Mutating a nanobody against an MmcQ/YjbR family protein

The starting design is a 126-residue nanobody modelled against an MmcQ/YjbR family DNA-binding protein from an unclassified Devosia. All structures and outcomes here are computed, and none has been checked by experiment.

Target sequence: MSEPIAARTDFSRVYTLAQAALSDEIMVKEGIAGPCIAYHDQIIAELRETGLLWLKCPADQKVLLLDISPDIYFETDELVGQDGVFIRMTTITDQELALRLSDALASSRRPLSRE

Starting nanobody: QVQLQESGGGLVQAGGSLTLSCAVSGLTDRIVVTGWFRQAPGKEREFVAAILRSFDVTYYTDSVKGRFTISRDNAKNTVFLQMNSLKPEDTAVYYCAAAEAVNINSPGDPSQYDYWGQGTQVTVSS

Here is the predicted structure of the unmutated complex.
């Protein structure tokens, strides 16, 4: 297990922002690569390593984020055309991160909202 | 396949202190939260405290804040409840519990906890 201090700080930040910004049934659980925030069975954010957050983001919607803020958002080759984007946590503000968490929850609800 | 074993209960005078321990063993990779609940005779089981596995987020019920401290020893998969300034109303069977997921806004709901210990008696005399 890697040194937890920096990772704990990063996920505590995500946790605190999610707790304040998201009013739905949000679960904390252990994901495949690290701790995560989920809505039902859908992971909406997962801490992959220190300073690196995976965020649920529809493939067509992340194009703007990658174009406008490449110092914050990026994707690896395996994410091209897939849902999800990586966030460099040291460059994103709390306000923007809270907004992205809300967007991720909203995109998770569309398959499950009312039908 | 997850086992929880409490220890440290006993009889103590009001104002005294006890430390409860919960040893967590088995297939623990999916456990995200470990916590303590208590049940006094004739009362419903109530939440006391919880701690998340991967970071230092803790929760306490209001009546124990400032008196109880939950902590964990990551190397030994053990969670502790340090109980100070004990009062007769703290008398209860204390249960360790663990869950694989917990609601971020209501961590004290016992229905979320998948695994439970057998309990340890704490008796606080006046």
């Amino acid at each position: 297990m890697s040194e937890p201090i920096a990772a704990r700080t990063d996920f505590s930040r995500v946790y605190t922002l999610a707790q304040a910004a998201l009013s739905d049934e949000i679960m904390v659980k252990e994901g495949i690569a690290g701790p995560c925030i989920a809505y039902h069975d859908q992971i909406i954010a997962e801490l992959r390593e220190t300073g690196l957050l995976w965020l649920k983001c529809p493939a067509d919607q992340k194009v703007l984020l990658l174009d406008i803020s490449p110092d914050i958002y990026f994707e690896t080759d395996e994410l091209v055309g897939q849902d999800g984007v990586f966030i460099r946590m040291t460059t994103i503000t709390d306000q923007e991160l809270a907004l992205r968490l809300s967007d991720a929850l909203a995109s998770s609800r569309r398959p499950l909202s009312r039908e | 396949q997850v086992q929880l074993q409490e220890s440290g209960g006993g009889l103590v005078q009001a104002g005294g202190s006890l430390t409860l321990s919960c040893a967590v063993s088995g297939l623990t990779d999916r456990i995200v939260v470990t916590g303590w609940f208590r049940q006094a005779p004739g009362k419903e089981r109530e939440f006391v405290a919880a701690i998340l596995r991967s970071f230092d987020v803790t929760y306490y019920t209001d009546s124990v804040k400032g008196r109880f401290t939950i902590s964990r020893d990551n190397a030994k998969n053990t969670v502790f409840l340090q109980m100070n300034s004990l009062k007769p109303e703290d008398t209860a069977v204390y249960y360790c519990a663990a869950a694989e997921a917990v609601n971020i806004n209501s961590p004290g709901d016992p229905s979320q906890y998948d695994y439970w210990g057998q309990g340890t008696q704490v008796t606080v005399s006046s």

Residues are numbered sequentially along each chain, not by an antibody scheme. In the binder's CDR3, Val102 and Ile104 pair backbone to backbone with target Val28 and Ile26. Its CDR2 lies against the target's helical residues Arg8, Phe11 and Tyr15, while its CDR1 rests Val32 on target Val28 and Lys29. Each trial is compared with the baseline, the best design so far, and only improvements are carried forward.

What is the predicted binding outcome of N103P? A reduction. Asparagine and proline both lie against target Met27, so the contacts do not explain the loss. Proline may restrict the CDR3 backbone where it pairs with the target.

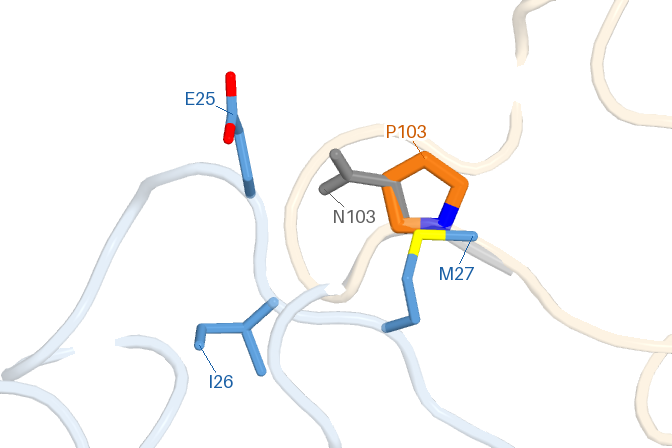
N103P, with the old side chain in gray, the new one in orange, and target Glu25, Ile26 and Met27 in blue. Throughout, dashed lines are the polar contacts of just the one model drawn; the discussion ignores those that don't recur across predictions.

Is it true that V102I with N103K would leave predicted binding unaffected? No, it would drop. Binder Ile102 keeps the backbone hydrogen bond to target Val28, and Lys103 still meets target Met27. The binder's framework Arg72 comes near the like-charged target Arg8, but no clear cause emerges, and neither mutation can be blamed alone.

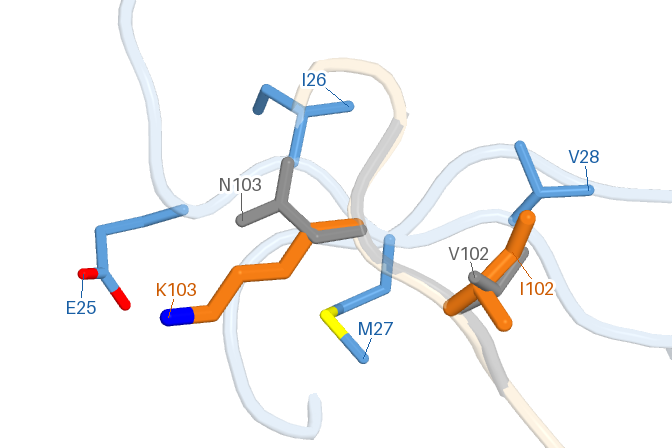
V102I and N103K with target Glu25, Ile26, Met27 and Val28.

Would one expect the N103D variant to bind less well than the baseline? Yes, much weaker binding is predicted. The contact with target Met27 persists and offers no explanation. One possibility is that a negative charge sits poorly near target Glu25.

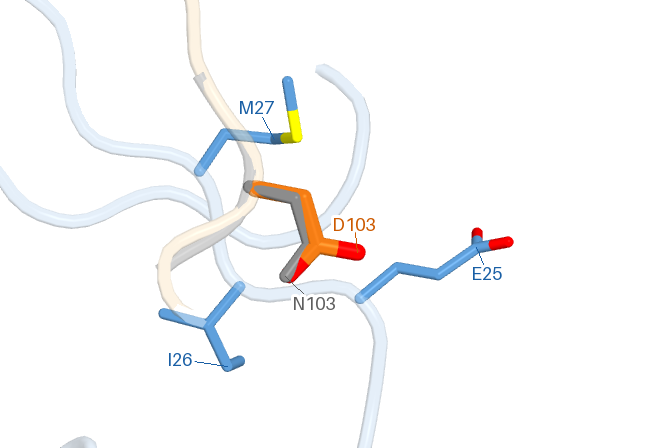
N103D beside target Glu25, Ile26 and Met27.

Is D29T predicted to give a better, worse or equivalent binder? A roughly equivalent one, and it is not kept. Either side chain at this CDR1 position only grazes target Glu30. Binder Asn103 loses its contact with target Met27 at little apparent cost.

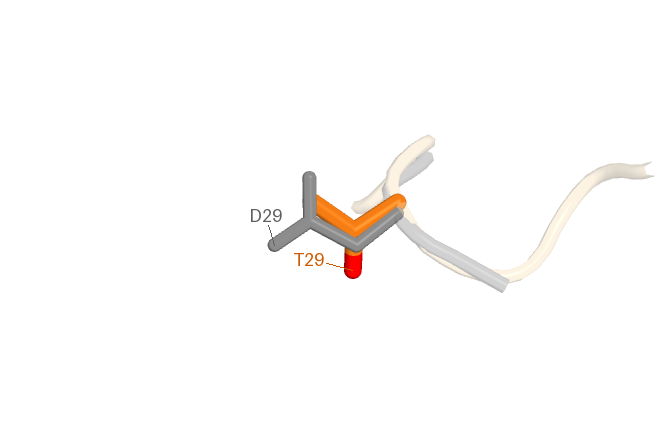
D29T, with no target residue near enough to draw.

Does S54P weaken predicted binding? Yes. In CDR2, serine hydrogen-bonds to target Glu30, whereas proline has no hydroxyl and leans on target Arg8 instead. Binder Phe55 gains contact with target Ser12, but the backbone of binder Ile104 loses its hydrogen bond to target Tyr15. The added packing seems a poor exchange for these polar bonds.

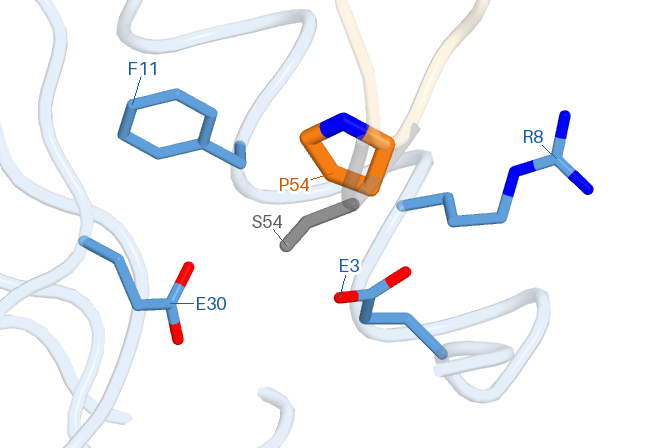
S54P among target Glu3, Arg8, Phe11 and Glu30.

What happens to predicted binding with N103P and N105G together? It falls. Binder Pro103 stays against target Met27. Binder Asn105 only brushes target Gln19, Leu22 and Asp24, while the glycine replacing it makes a backbone hydrogen bond to target Tyr15. Next door, binder Ile104 reaches target Ile37 but loses its backbone bonds to target Tyr15 and Gln19. Since N103P is unfavorable alone, the glycine's own effect is unclear.

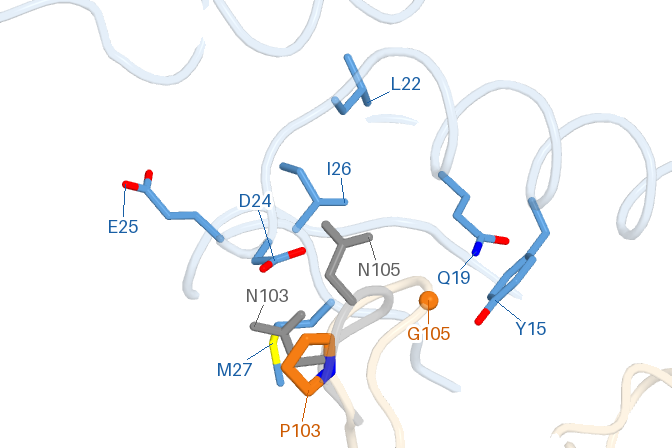
N103P and N105G with target Tyr15, Gln19, Leu22, Asp24 and Met27.

Would L52D leave predicted binding unaffected? No, it would drop sharply. This CDR2 leucine rests on the ring of target Tyr15, and aspartate finds no stable partner. Binder Val57 also loses its packing against that tyrosine, binder Ile104 its backbone bond to it, and binder Asn103 its contact with target Met27. A short, charged side chain probably unsettles a hydrophobic patch.

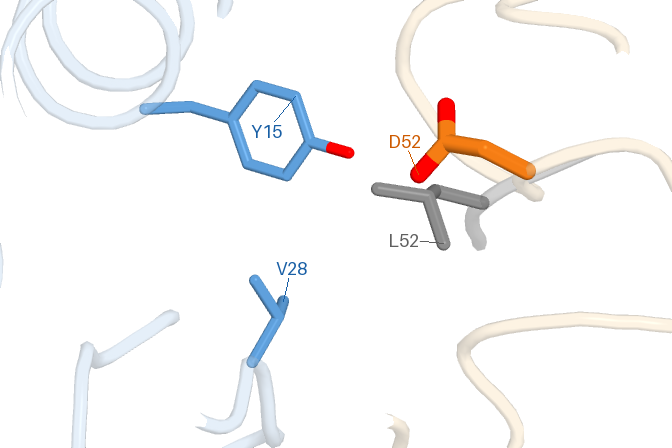
L52D near target Tyr15 and Val28.

Would one anticipate weaker binding from N105H than from the baseline? No, better binding is predicted. Where asparagine merely skims the surface, histidine packs against target Gln19 and hydrogen-bonds to the backbone of target Leu22. Its polar ring appears to supply both reach and a bonding group. N105H joins the baseline.

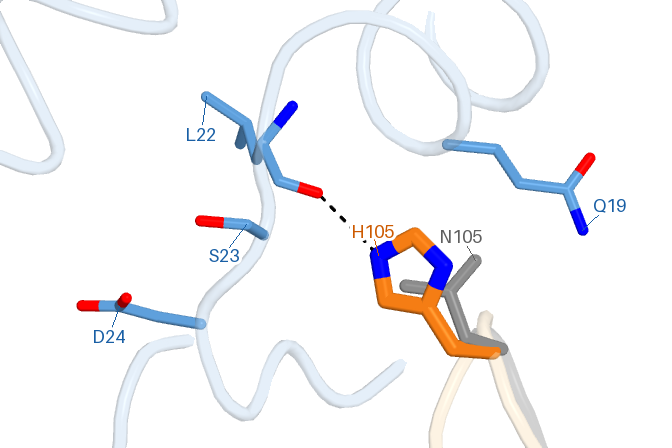
N105H with target Gln19, Leu22, Ser23 and Asp24.

Is the design with D29F and V32A better, worse or equivalent? It is predicted to bind better, and both mutations are carried forward. Binder position 29 still only grazes target Glu30, while the smaller Ala32 keeps target Lys29 and gives up target Val28. Binder Leu52 now meets that valine, and binder Asp56 gains a backbone hydrogen bond with target Ser12. Binder Asn103 leaves target Met27, and binder Arg72 nears target Arg8. Less bulk at position 32 may let CDR2 settle closer, though neither mutation is tested alone.

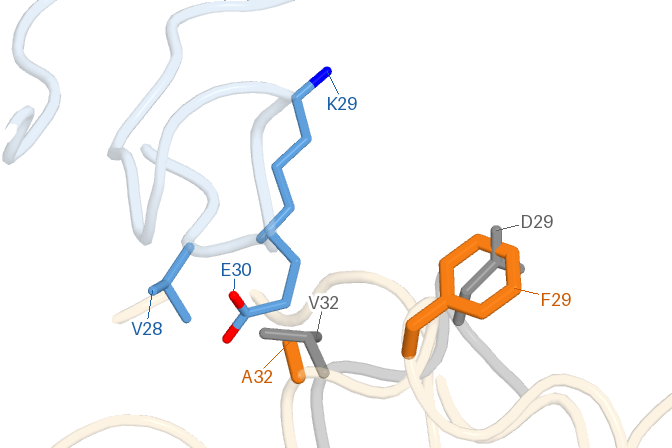
D29F and V32A with target Val28, Lys29 and Glu30.

Does S54Q make this a weaker binder? Yes, it is predicted to be weaker. The longer glutamine touches target Glu3 and Glu30 but loses serine's hydrogen bond to Glu30 and its contact with target Pro35. Binder Phe55 and Asp56 stop packing against target Arg8, and the backbone bond with target Ser12 disappears. The site seems to suit a short hydrogen-bond donor.

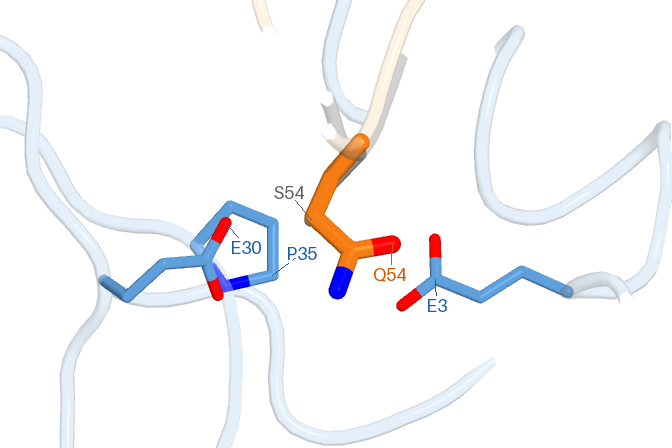
S54Q beside target Glu3, Glu30 and Pro35.

What is the modelled binding outcome of Y59H? An improvement, so it enters the baseline. Like tyrosine, this CDR2 histidine both packs against and hydrogen-bonds to target Tyr15. The bond to target Gln19 is lost, as is the contact between binder Ser54 and target Pro35, so the contacts do not account for the gain.

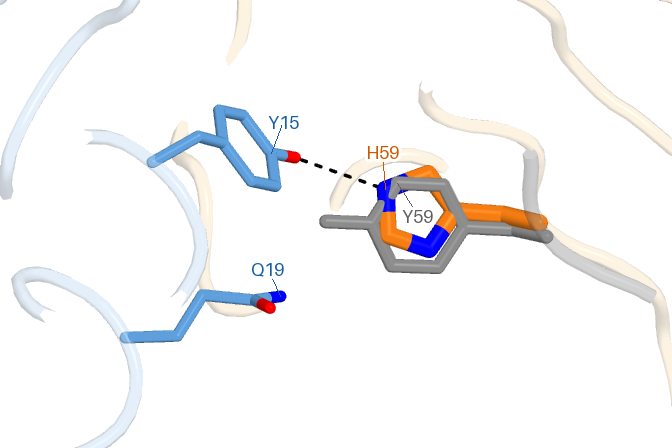
Y59H with target Tyr15 and Gln19.

Is it true that F55I would leave predicted binding unchanged? No, it would decline. The CDR2 phenylalanine spans target Arg8, Phe11, Ser12, Tyr15, Val28 and Pro35, of which isoleucine retains only Arg8, Phe11 and Tyr15. Binder Arg53 also loses its salt bridge to target Glu30. A broad ring probably fills this space better than a branched chain.

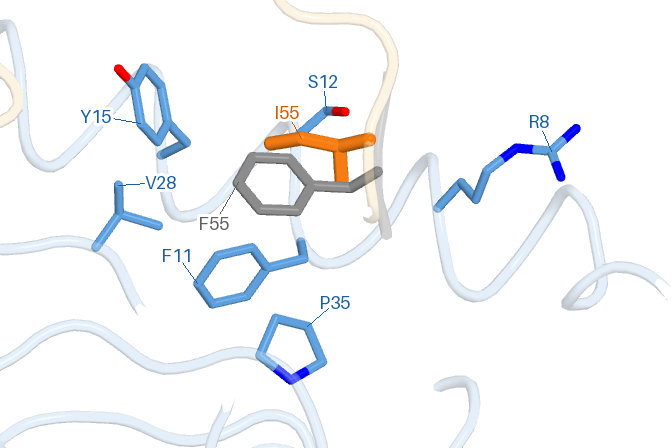
F55I among target Arg8, Phe11, Ser12, Tyr15, Val28 and Pro35.

Would one expect I31V with L52R to bind less well than the baseline? Yes, weaker binding is predicted. Binder position 31, in CDR1, hardly reaches target Glu30 either way. Binder Arg52 keeps target Val28 and adds packing and a hydrogen bond with target Tyr15, while binder Phe55 loses target Ser12. Placing a charge in this patch may cost more than the new contacts return, although I31V could contribute.

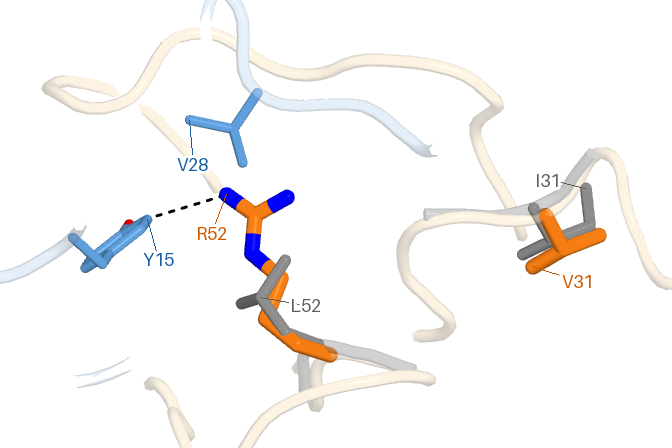
I31V and L52R with target Tyr15 and Val28.

Do L52F and N103P together give a better, worse or equivalent binder? The prediction is about equivalent, so neither is kept. Binder Phe52 adds target Tyr15 to leucine's contact with target Val28, and binder position 103 shifts from target Glu25 to Met27. The extra aromatic packing might offset a cost from proline, but the baseline has changed since N103P was tried alone.

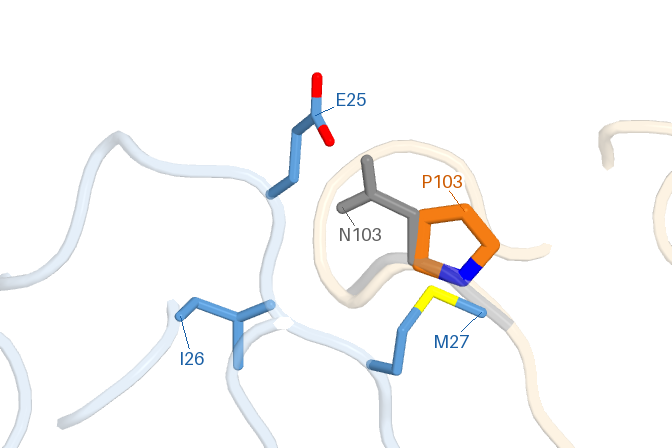
N103P with target Glu25, Ile26 and Met27.

Does R53Y with S54A weaken predicted binding? Yes. These CDR2 positions hold target Glu30 through a salt bridge and a hydrogen bond, and their replacements scarcely reach it. Binder Asp56 also loses its salt bridge to target Arg8 and its backbone bond with target Ser12. Losing this polar network is the likely cause, though each mutation's share is unknown.

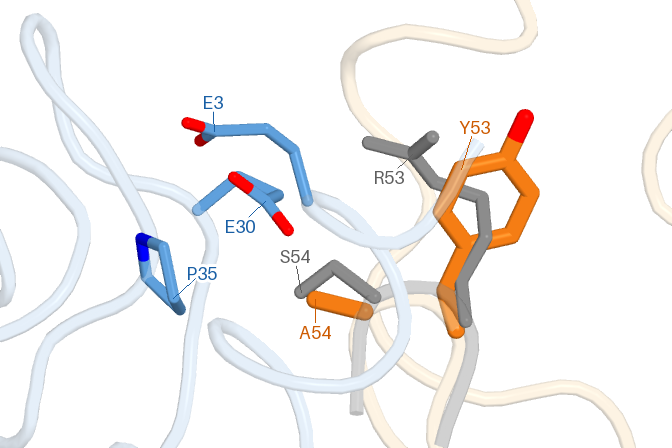
R53Y and S54A near target Glu3, Glu30 and Pro35.

What is the predicted effect on binding of A101D with H105Y? A reduction. In CDR3, Asp101 adds target Lys29 to alanine's contact with target Met27. Binder Tyr105 keeps contacts like histidine's, adds hydrogen bonds to the backbone of target Ala18 and Gln19, and touches target Ser23 and Ile26. These richer contacts do not explain the decline, and either mutation could be responsible.

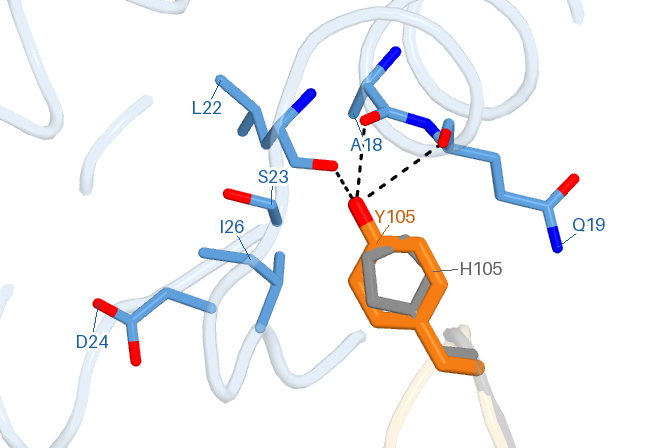
H105Y with target Ala18, Gln19, Leu22, Ser23 and Ile26.

Would predicted binding be unaffected by A32D? No, it would fall steeply. Aspartate keeps alanine's contact with target Lys29, and it packs against target Glu30 and hydrogen-bonds to its backbone. However, binder Phe55 loses target Ser12 and Tyr15. Added bulk may displace CDR2, and putting an acid beside a glutamate could add to the cost.

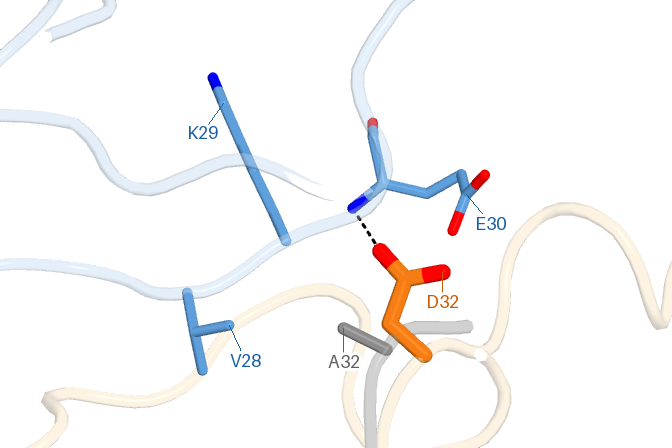
A32D beside target Val28, Lys29 and Glu30.

Would one anticipate the A32R variant to bind less well than the baseline? Yes, far weaker binding is predicted. Arginine stays on target Lys29 and forms a salt bridge with target Glu30. Yet binder Arg53 loses its packing against that glutamate, binder Ser54 its hydrogen bond to it, and binder Phe55 its contact with target Ser12. As both charges fare badly, crowding or burial of charge is a likelier cause than the charge's sign.

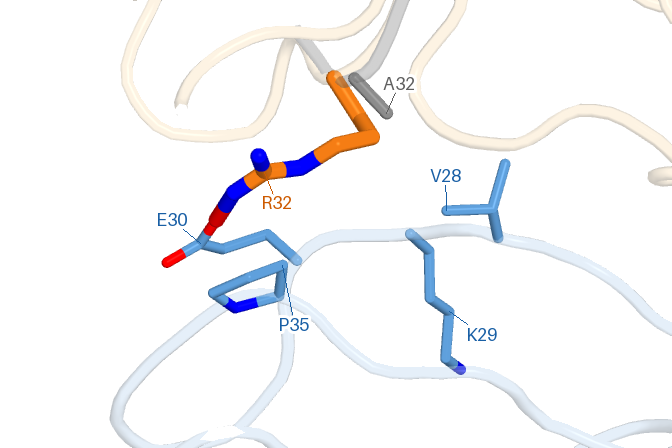
A32R with target Val28, Lys29, Glu30 and Pro35.

The best design overall carries D29F, V32A, Y59H and N105H. It is predicted to bind far better than the start, and its interface is modelled with confidence.

Final nanobody: QVQLQESGGGLVQAGGSLTLSCAVSGLTFRIAVTGWFRQAPGKEREFVAAILRSFDVTHYTDSVKGRFTISRDNAKNTVFLQMNSLKPEDTAVYYCAAAEAVNIHSPGDPSQYDYWGQGTQVTVSS

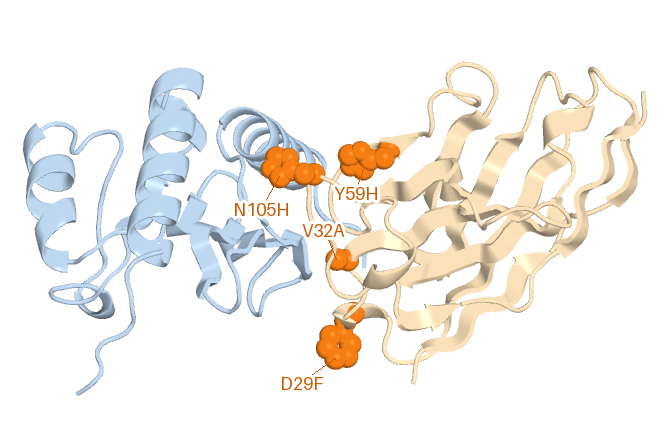
The final complex, with the target in pale blue, the binder in pale orange and the mutated side chains as orange spheres.

The predictions favor a binder that holds this target with both CDR2 and CDR3. In CDR3, Val102 and Ile104 pair with the target backbone, Ile104 adds hydrophobic packing, and histidine at 105 reaches target Gln19 and Leu22. In CDR2, they favor an uncharged hydrophobic residue at 52, a broad aromatic ring at 55 and histidine at 59 against target Tyr15. Around these, binder Arg53 and the small Ser54 hold target Glu30, and binder Asp56 pairs with target Arg8. Binder position 32 appears best kept small and neutral, and nothing tried at 103 improves on asparagine. The predictions disfavor charge at binder positions 32 and 52, aspartate at 103, proline or glutamine at 54, and new contacts that come at the expense of the existing bonds to target Glu30.